# Designing an antibody Fv against Spiroplasma Prp

A glutamate sits on a strand just short of the C-terminus of our target, the ribosomal processing cysteine protease Prp from Spiroplasma. The starting antibody Fv meets it with two residues of one heavy-chain loop.

Target: MVQAKVTFREQTIQLIEITGHAEAGEFGNDLVCAGITAIVSGALNGLDLLHHSKVKLTVLENQIIIKVIKQDSDLQKLLQFLLIQLQTINVQYPKNFAIEEVL

Starting design: VH: EVQLLESGGGLVQPGGSLRLSCAASGLISNNYMLTWVRQAPGKGLEWVSGIVAVNGKIYYADSVKGRFTISRDNSKNTLYLQMNSLRAEDTAVYYCAKFNGSRNLFDYWGQGTLVTVSS VL: DIQMTQSPSSLSASVGDRVTITCRSSQGIDRFFAWYQQKPEKAPQSLIYAATKLQSGVPSRFSGSGSGTDFTLTISNLQPEDFATYYCQQYDEGLITFGGGTKVEIK

Backbone model:
Amino acid sequence: MVQAKVTFREQTIQLIEITGHAEAGEFGNDLVCAGITAIVSGALNGLDLLHHSKVKLTVLENQIIIKVIKQDSDLQKLLQFLLIQLQTINVQYPKNFAIEEVL
Amino acid sequence: EVQLLESGGGLVQPGGSLRLSCAASGLISNNYMLTWVRQAPGKGLEWVSGIVAVNGKIYYADSVKGRFTISRDNSKNTLYLQMNSLRAEDTAVYYCAKFNGSRNLFDYWGQGTLVTVSS
Amino acid sequence: DIQMTQSPSSLSASVGDRVTITCRSSQGIDRFFAWYQQKPEKAPQSLIYAATKLQSGVPSRFSGSGSGTDFTLTISNLQPEDFATYYCQQYDEGLITFGGGTKVEIK
């Protein structure tokens, strides 16, 4: 089961943690996992290219961490866009993907 | 913090119409459904209708389908319930409630507004 | 629609008792299941989500169990503030159903 944890501070996104998405094993038959992997991989590359100095990206075998280092209004729009994409999957496939939001 | 404030309750005759409003504030993300839940005097809870924030999908309980219309004005962050063809059994306190999409429970409730349907 | 059959409809108990309330769904509903406490003239308050997980600030004397069609709320060492009406709730793809409620009264 893929899980995302999103931590807010002062009504902005501070931290996004994604676990259980690993492609290191034979996960090729889980369409929900594949969709999340595609969304997150694109977001990681975009954040790295557009906001390199304002975000710390950590990618491990079964964990992805997106941490805000310096708040920026354009960065927040990109993070909100990512969150909305993840939420769209979550509401359609709640048994396959869970999102916890910490305020 | 999340705050939900209902208005628009009152006395109405059978067959009449009434529109409830819920002013919402403090909603930080889109991982929720805004809902109406009602409770007849001395009775249990009954979910009525809801709107999923992220995709706008609307759901109704069978007891109100075709008579009630839920809507949301995103610019004013206000939830509405248009109630038509009211019946005596629609008499209840109507709560605006936030359904948390992470935990699948109601985490915030308004104070409720009383709707009385009688001649 | 999924129907929730909650039992008993009422029960009498003394402070210190162990109380068990059950809900049965007409169909399997995994862990999308919650319990609420309601005191007279107040909105309900959530106790348990995902069938077994305590909400923040809820005393550990409350516990939930079950899966599939059969779910249980247990109150150990009943306290004076626990005399209230309890509701179960399920969620299935946008539709929500409450149980009929269980009134817990002083014996």

Every structure and outcome here is a model's prediction, not a laboratory measurement. HC and LC mark the binder's heavy and light chains, each numbered sequentially, and unprefixed residues belong to the target. Each design is compared with its parent, the best design so far.

## HC I28Y/V54I/G101M/N104Y

Problem: HC I28 in CDR-H1 rests against Q11 and L103, and HC V54 in CDR-H2 against Q87 and V91. HC G101 and HC N104 in CDR-H3 make no lasting contact. What would you expect HC I28Y/V54I/G101M/N104Y to do to binding?

Solution: Strengthen it greatly, the model predicts, so this becomes the parent. HC Y28 additionally reaches F8, and HC I54 adds I84. HC M101 grazes N90 and V91, HC Y104 grazes N90 and P94, and LC D30 loses its salt bridge to K95. Covering more nonpolar surface probably helps, though no single change can take the credit.

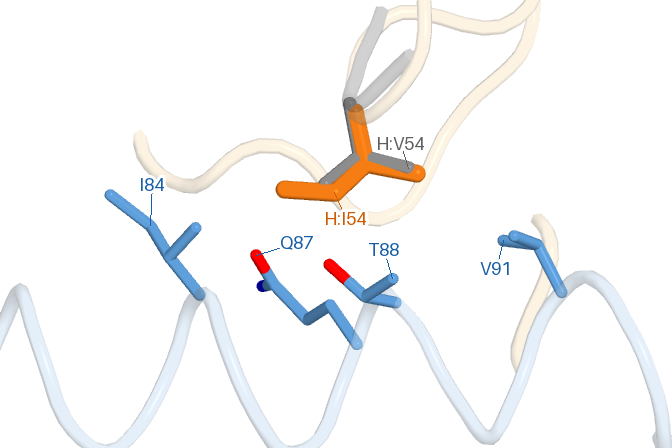
HC V54I near I84, Q87, T88 and V91, with the old side chain gray, the new one orange and target residues blue. Only one of the repeated predictions is pictured each time, with dashes for its possible hydrogen bonds; some don't hold up in repeat predictions, and the text doesn't count them.

## HC N30K/N31D/Y104F and LC F32N

Problem: HC N30 brushes I84 and Q87, HC N31 lies against E101, HC Y104 grazes N90 and P94, and LC F32 in CDR-L1 covers P94 and K95. Would these changes tighten or loosen the grip?

Solution: Loosen it sharply, by prediction, leaving no reliable pose. Placing an acid beside E101 and removing the ring over P94 are both plausible causes.

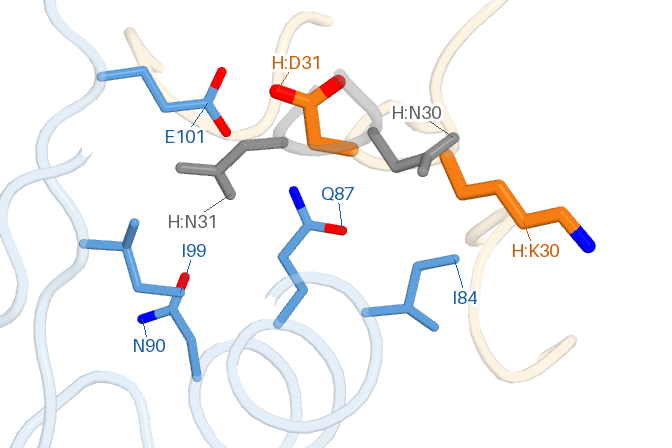
HC N30K/N31D with I84, Q87, N90, I99 and E101.

## HC I54S

Problem: HC I54 nestles against I84, Q87 and V91 on a target helix. What does HC I54S do to affinity?

Solution: It greatly reduces predicted affinity, and the model cannot place the binder confidently. Serine is probably too small and polar for this largely hydrophobic patch.

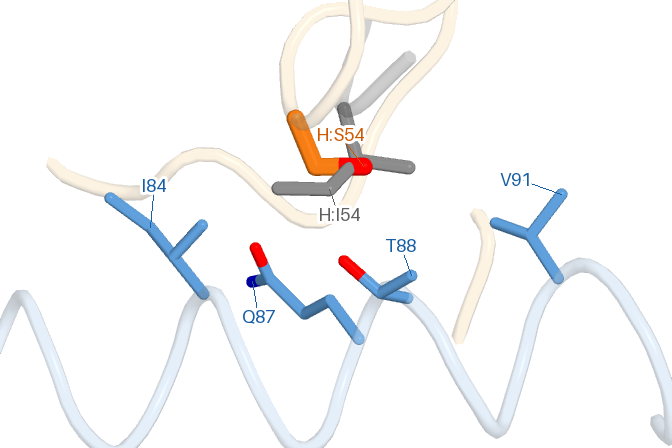
HC I54S with I84, Q87, T88 and V91.

## HC S29D/N31R/R103V and LC F32W

Problem: HC S29 hydrogen-bonds to E101, HC N31 lies against it, HC R103 skims E100, and LC F32 covers P94 and K95. If I introduce these changes, does binding go down?

Solution: Yes, predicted binding drops steeply, with no dependable pose. HC D29 may repel E101, though the other changes could matter as much.

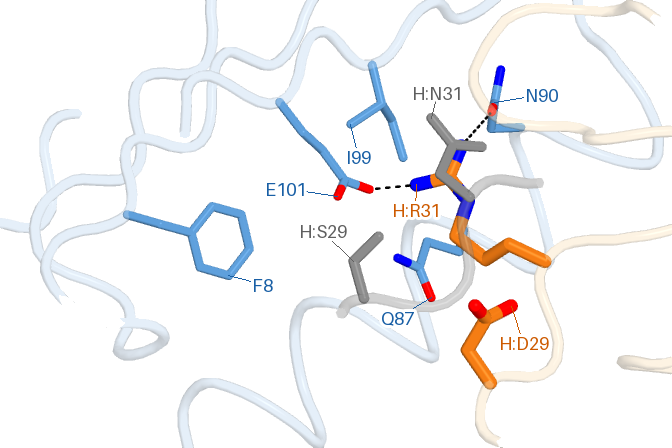
HC S29D/N31R with F8, Q87, N90, I99 and E101.

## HC Y28F/Y104F and LC R31A/F32V

Problem: HC Y28 contacts F8, Q11 and L103, and HC Y104 grazes N90 and P94. LC R31 hydrogen-bonds to the P94 backbone, beside LC F32 on P94 and K95. After these changes, does the binder bind more or less avidly?

Solution: Far less avidly, the prediction suggests, and no convincing pose emerges. Trimming both light-chain residues may release the P94 loop, but the two lost hydroxyls cannot be ruled out.

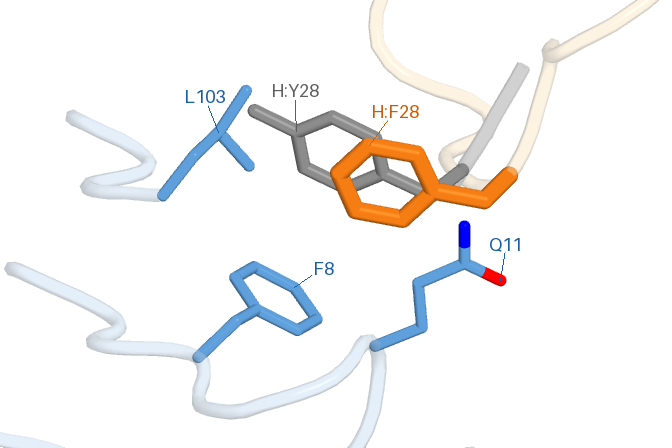
HC Y28F with F8, Q11 and L103.

## HC N30S

Problem: HC N30 only brushes I84 and Q87. Does the binder bind better with HC N30S?

Solution: No, it is predicted to bind worse. HC S30 grazes only Q87, while HC S29 gains a hydrogen bond to that residue. Asparagine's longer reach toward I84 may help, though such faint contacts explain little.

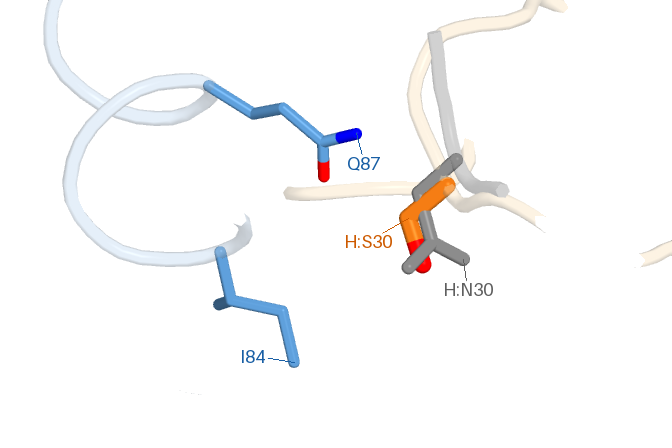
HC N30S with I84 and Q87.

## HC S29W

Problem: The small hydroxyl side chain of HC S29 hydrogen-bonds to E101. What would you expect HC S29W to do to binding strength?

Solution: Weaken it greatly, according to the model. Tryptophan settles against F8, I13, Q80 and L83, but the hydrogen bond goes, HC Y28 leaves L103, and HC N31 stops packing against E101. The new packing apparently cannot repay the lost hold on the target's C-terminal end.

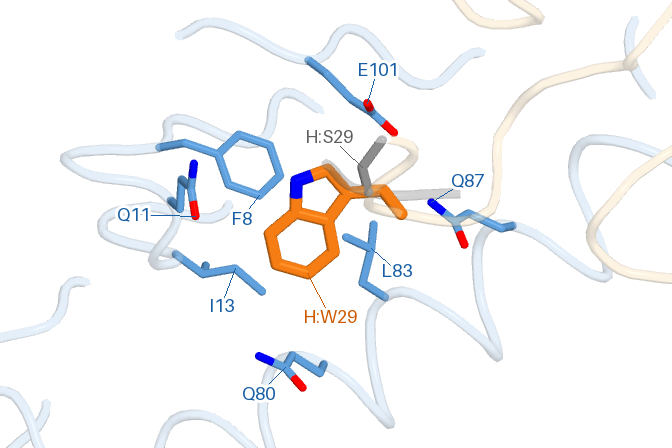
HC S29W with F8, Q11, I13, Q80, L83, Q87 and E101.

## HC Y28A/N31S/I54D/N55K

Problem: HC Y28 contacts F8, Q11 and L103, and HC N31 meets E101. HC I54 covers I84, Q87 and V91, which HC N55 also grazes. Would these changes tighten or loosen the grip?

Solution: The predicted grip is much looser, with no trustworthy pose. Removing the ring and putting a charge against the hydrophobic helix patch probably undermine two contact points at once.

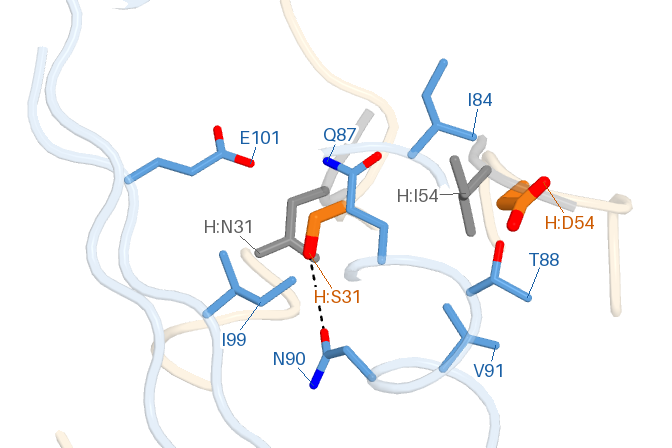
HC N31S/I54D with I84, Q87, T88, N90, V91, I99 and E101.

## HC N30S/N31L/I54H and LC D30L

Problem: HC N30 brushes I84 and Q87, HC N31 meets E101, HC I54 covers the helix patch, and LC D30 skims K95. What do these changes do to affinity?

Solution: They reduce computed affinity severely, and the pose is uncertain. HC N30S already hurts alone, and a flat, polar histidine probably fits the patch poorly.

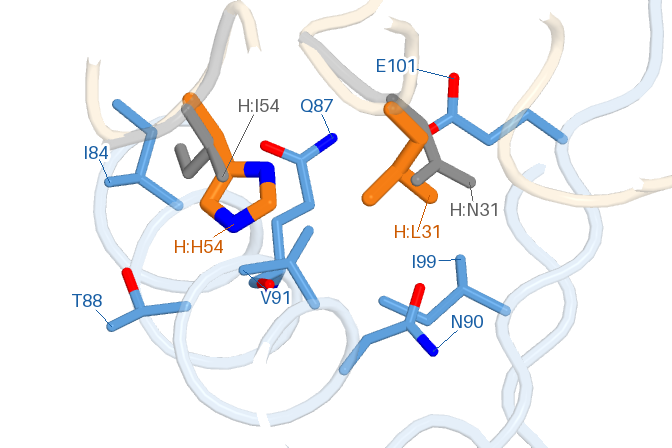
HC N31L/I54H, overlaid on the parent's pose, with I84, Q87, T88, N90, V91, I99 and E101.

## HC Y28F/I54G/Y104H and LC R31S

Problem: HC Y28 contacts F8, Q11 and L103, and HC I54 covers the helix patch. HC Y104 grazes N90 and P94, whose backbone bonds with LC R31. If I make these changes, does binding go down?

Solution: Yes, it falls steeply in the model, which finds no reliable placement. Glycine would leave the patch uncovered, and serine may not reach P94.

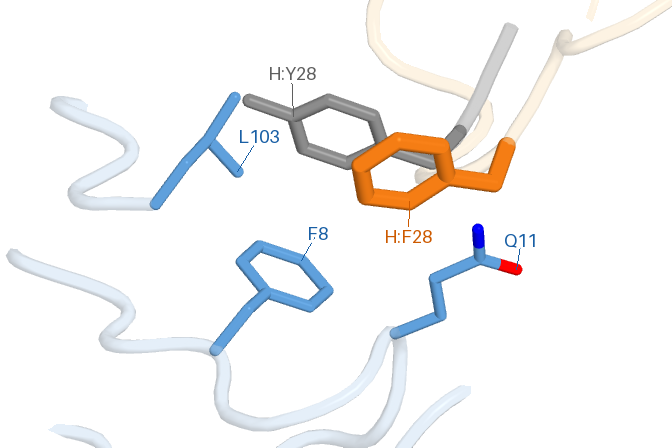
HC Y28F with F8, Q11 and L103.

## HC S102F

Problem: HC S102 in CDR-H3 hydrogen-bonds to the backbone of I99. After HC S102F, does the binder bind more or less avidly?

Solution: Apparently neither; predicted binding is about the same, and the parent stays. The ring lies along A98, I99 and E100, while HC N31 trades its E101 packing for a hydrogen bond to the I99 backbone. Gains and losses seem to cancel.

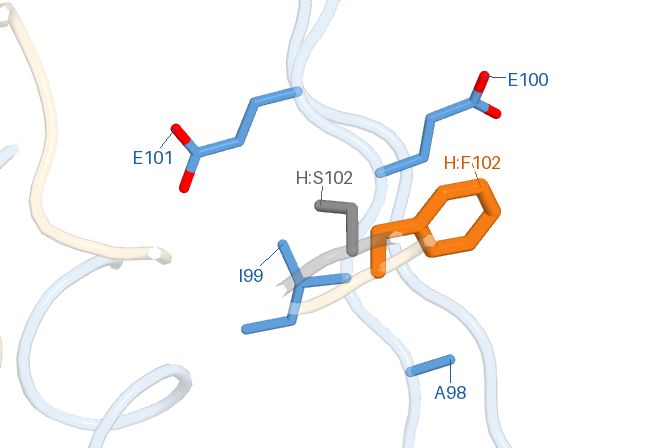
HC S102F with A98, I99, E100 and E101.

## HC I54M

Problem: HC I54 presses a branched side chain against I84, Q87 and V91. Does the binder bind better with HC I54M?

Solution: No, far worse by prediction, and without a credible pose. Methionine is hydrophobic too, but longer and more flexible, so shape seems to matter as well.

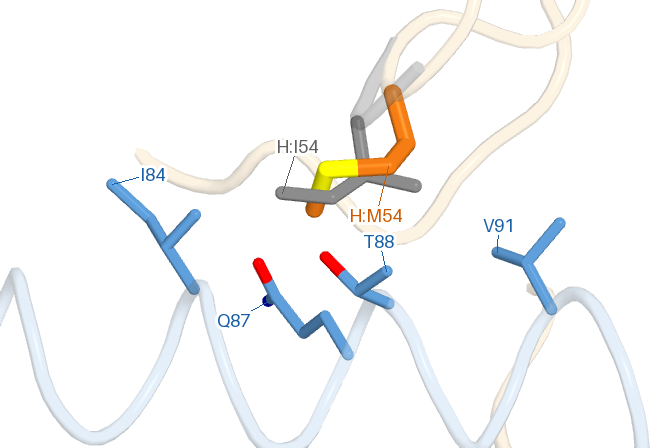
HC I54M with I84, Q87, T88 and V91.

## HC N31G

Problem: HC N31 lies against E101. What would you expect HC N31G to do to binding?

Solution: Strengthen it, the model predicts, and this design becomes the parent. HC G31 only brushes Q87 and E101, so added contact does not explain the gain. Glycine may relieve crowding or let CDR-H1 bend more easily.

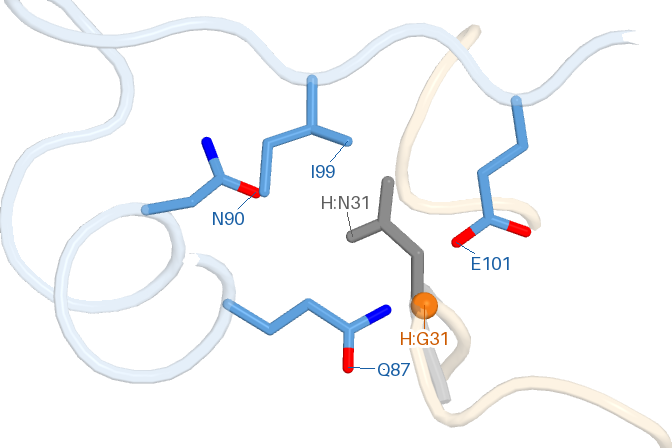
HC N31G with Q87, N90, I99 and E101.

## HC Y28T/G31Y/N100S and LC L95I

Problem: HC Y28 now contacts F8 and Q11, and HC G31 brushes Q87 and E101. HC N100 and LC L95 make no lasting contact. Would these changes tighten or loosen the grip?

Solution: Loosen it greatly, by prediction, and the binder shifts. HC Y31 meets Q87 and V91 and hydrogen-bonds to N90, while the other three new residues have no stable contact. HC I54 swaps I84 for T88, LC R31 reaches A98, and LC D92 forms a salt bridge with K95. However, HC S29 and HC S102 lose their hydrogen bonds to E101 and I99. Bulk at HC 31, the missing ring at HC 28, or both may unseat the binder.

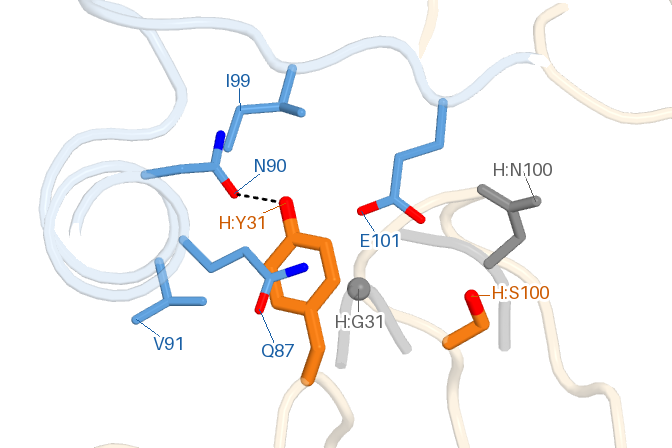
HC G31Y/N100S with Q87, N90, V91, I99 and E101.

## HC Y28S/S29N/I54L and LC F32I

Problem: HC Y28 contacts F8 and Q11, HC S29 bonds to E101, HC I54 covers the helix patch, and LC F32 covers P94 and K95. What do these changes do to affinity?

Solution: Predicted affinity falls sharply, with no well-defined pose. Four contact points change together, so leucine's different branching is only one possible cause.

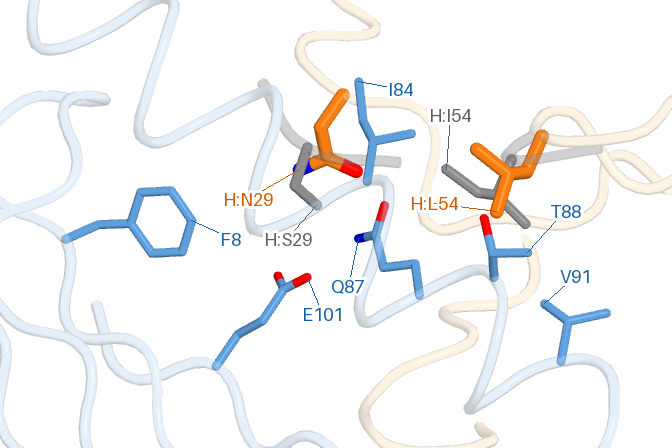
HC S29N/I54L with F8, I84, Q87, T88, V91 and E101.

## What this target wants

The best design carries HC I28Y/N31G/V54I/G101M/N104Y. It is predicted to bind far better than the start, with moderate confidence in its interface.

Final design: VH: EVQLLESGGGLVQPGGSLRLSCAASGLYSNGYMLTWVRQAPGKGLEWVSGIVAINGKIYYADSVKGRFTISRDNSKNTLYLQMNSLRAEDTAVYYCAKFNMSRYLFDYWGQGTLVTVSS VL: DIQMTQSPSSLSASVGDRVTITCRSSQGIDRFFAWYQQKPEKAPQSLIYAATKLQSGVPSRFSGSGSGTDFTLTISNLQPEDFATYYCQQYDEGLITFGGGTKVEIK

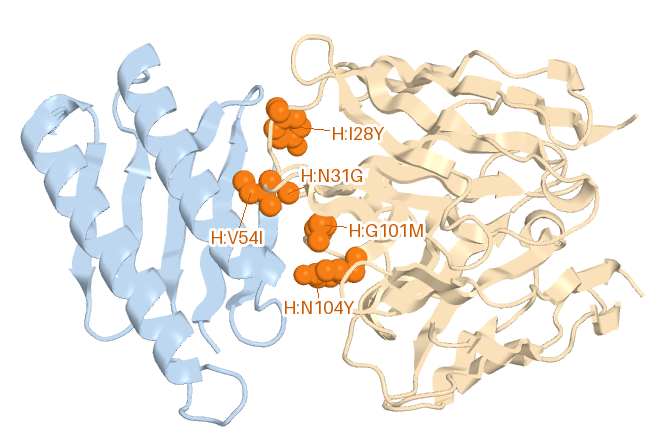
The whole final complex, with the target pale blue, the binder pale orange and side chains that differ from the start as orange spheres.

The predictions favor a compact, beta-branched hydrophobic residue at HC 54, with isoleucine covering I84, Q87 and V91. They favor a small hydrogen-bond donor at HC 29 for E101, followed by asparagine at HC 30 and glycine at HC 31. HC S102 bonds to the backbone of I99 and E101, though phenylalanine is tolerated there in the earlier parent.

HC Y28 lies against F8 and Q11. On the light chain, LC R31 bonds to the P94 backbone, LC F32 covers P94 and K95, and LC D30 rests against K95. These look worth keeping, although none is tested alone.

The predictions argue against small polar or long flexible side chains at HC 54, bulk at HC 29, and new contacts gained at the expense of hydrogen bonds to the target's C-terminal strand.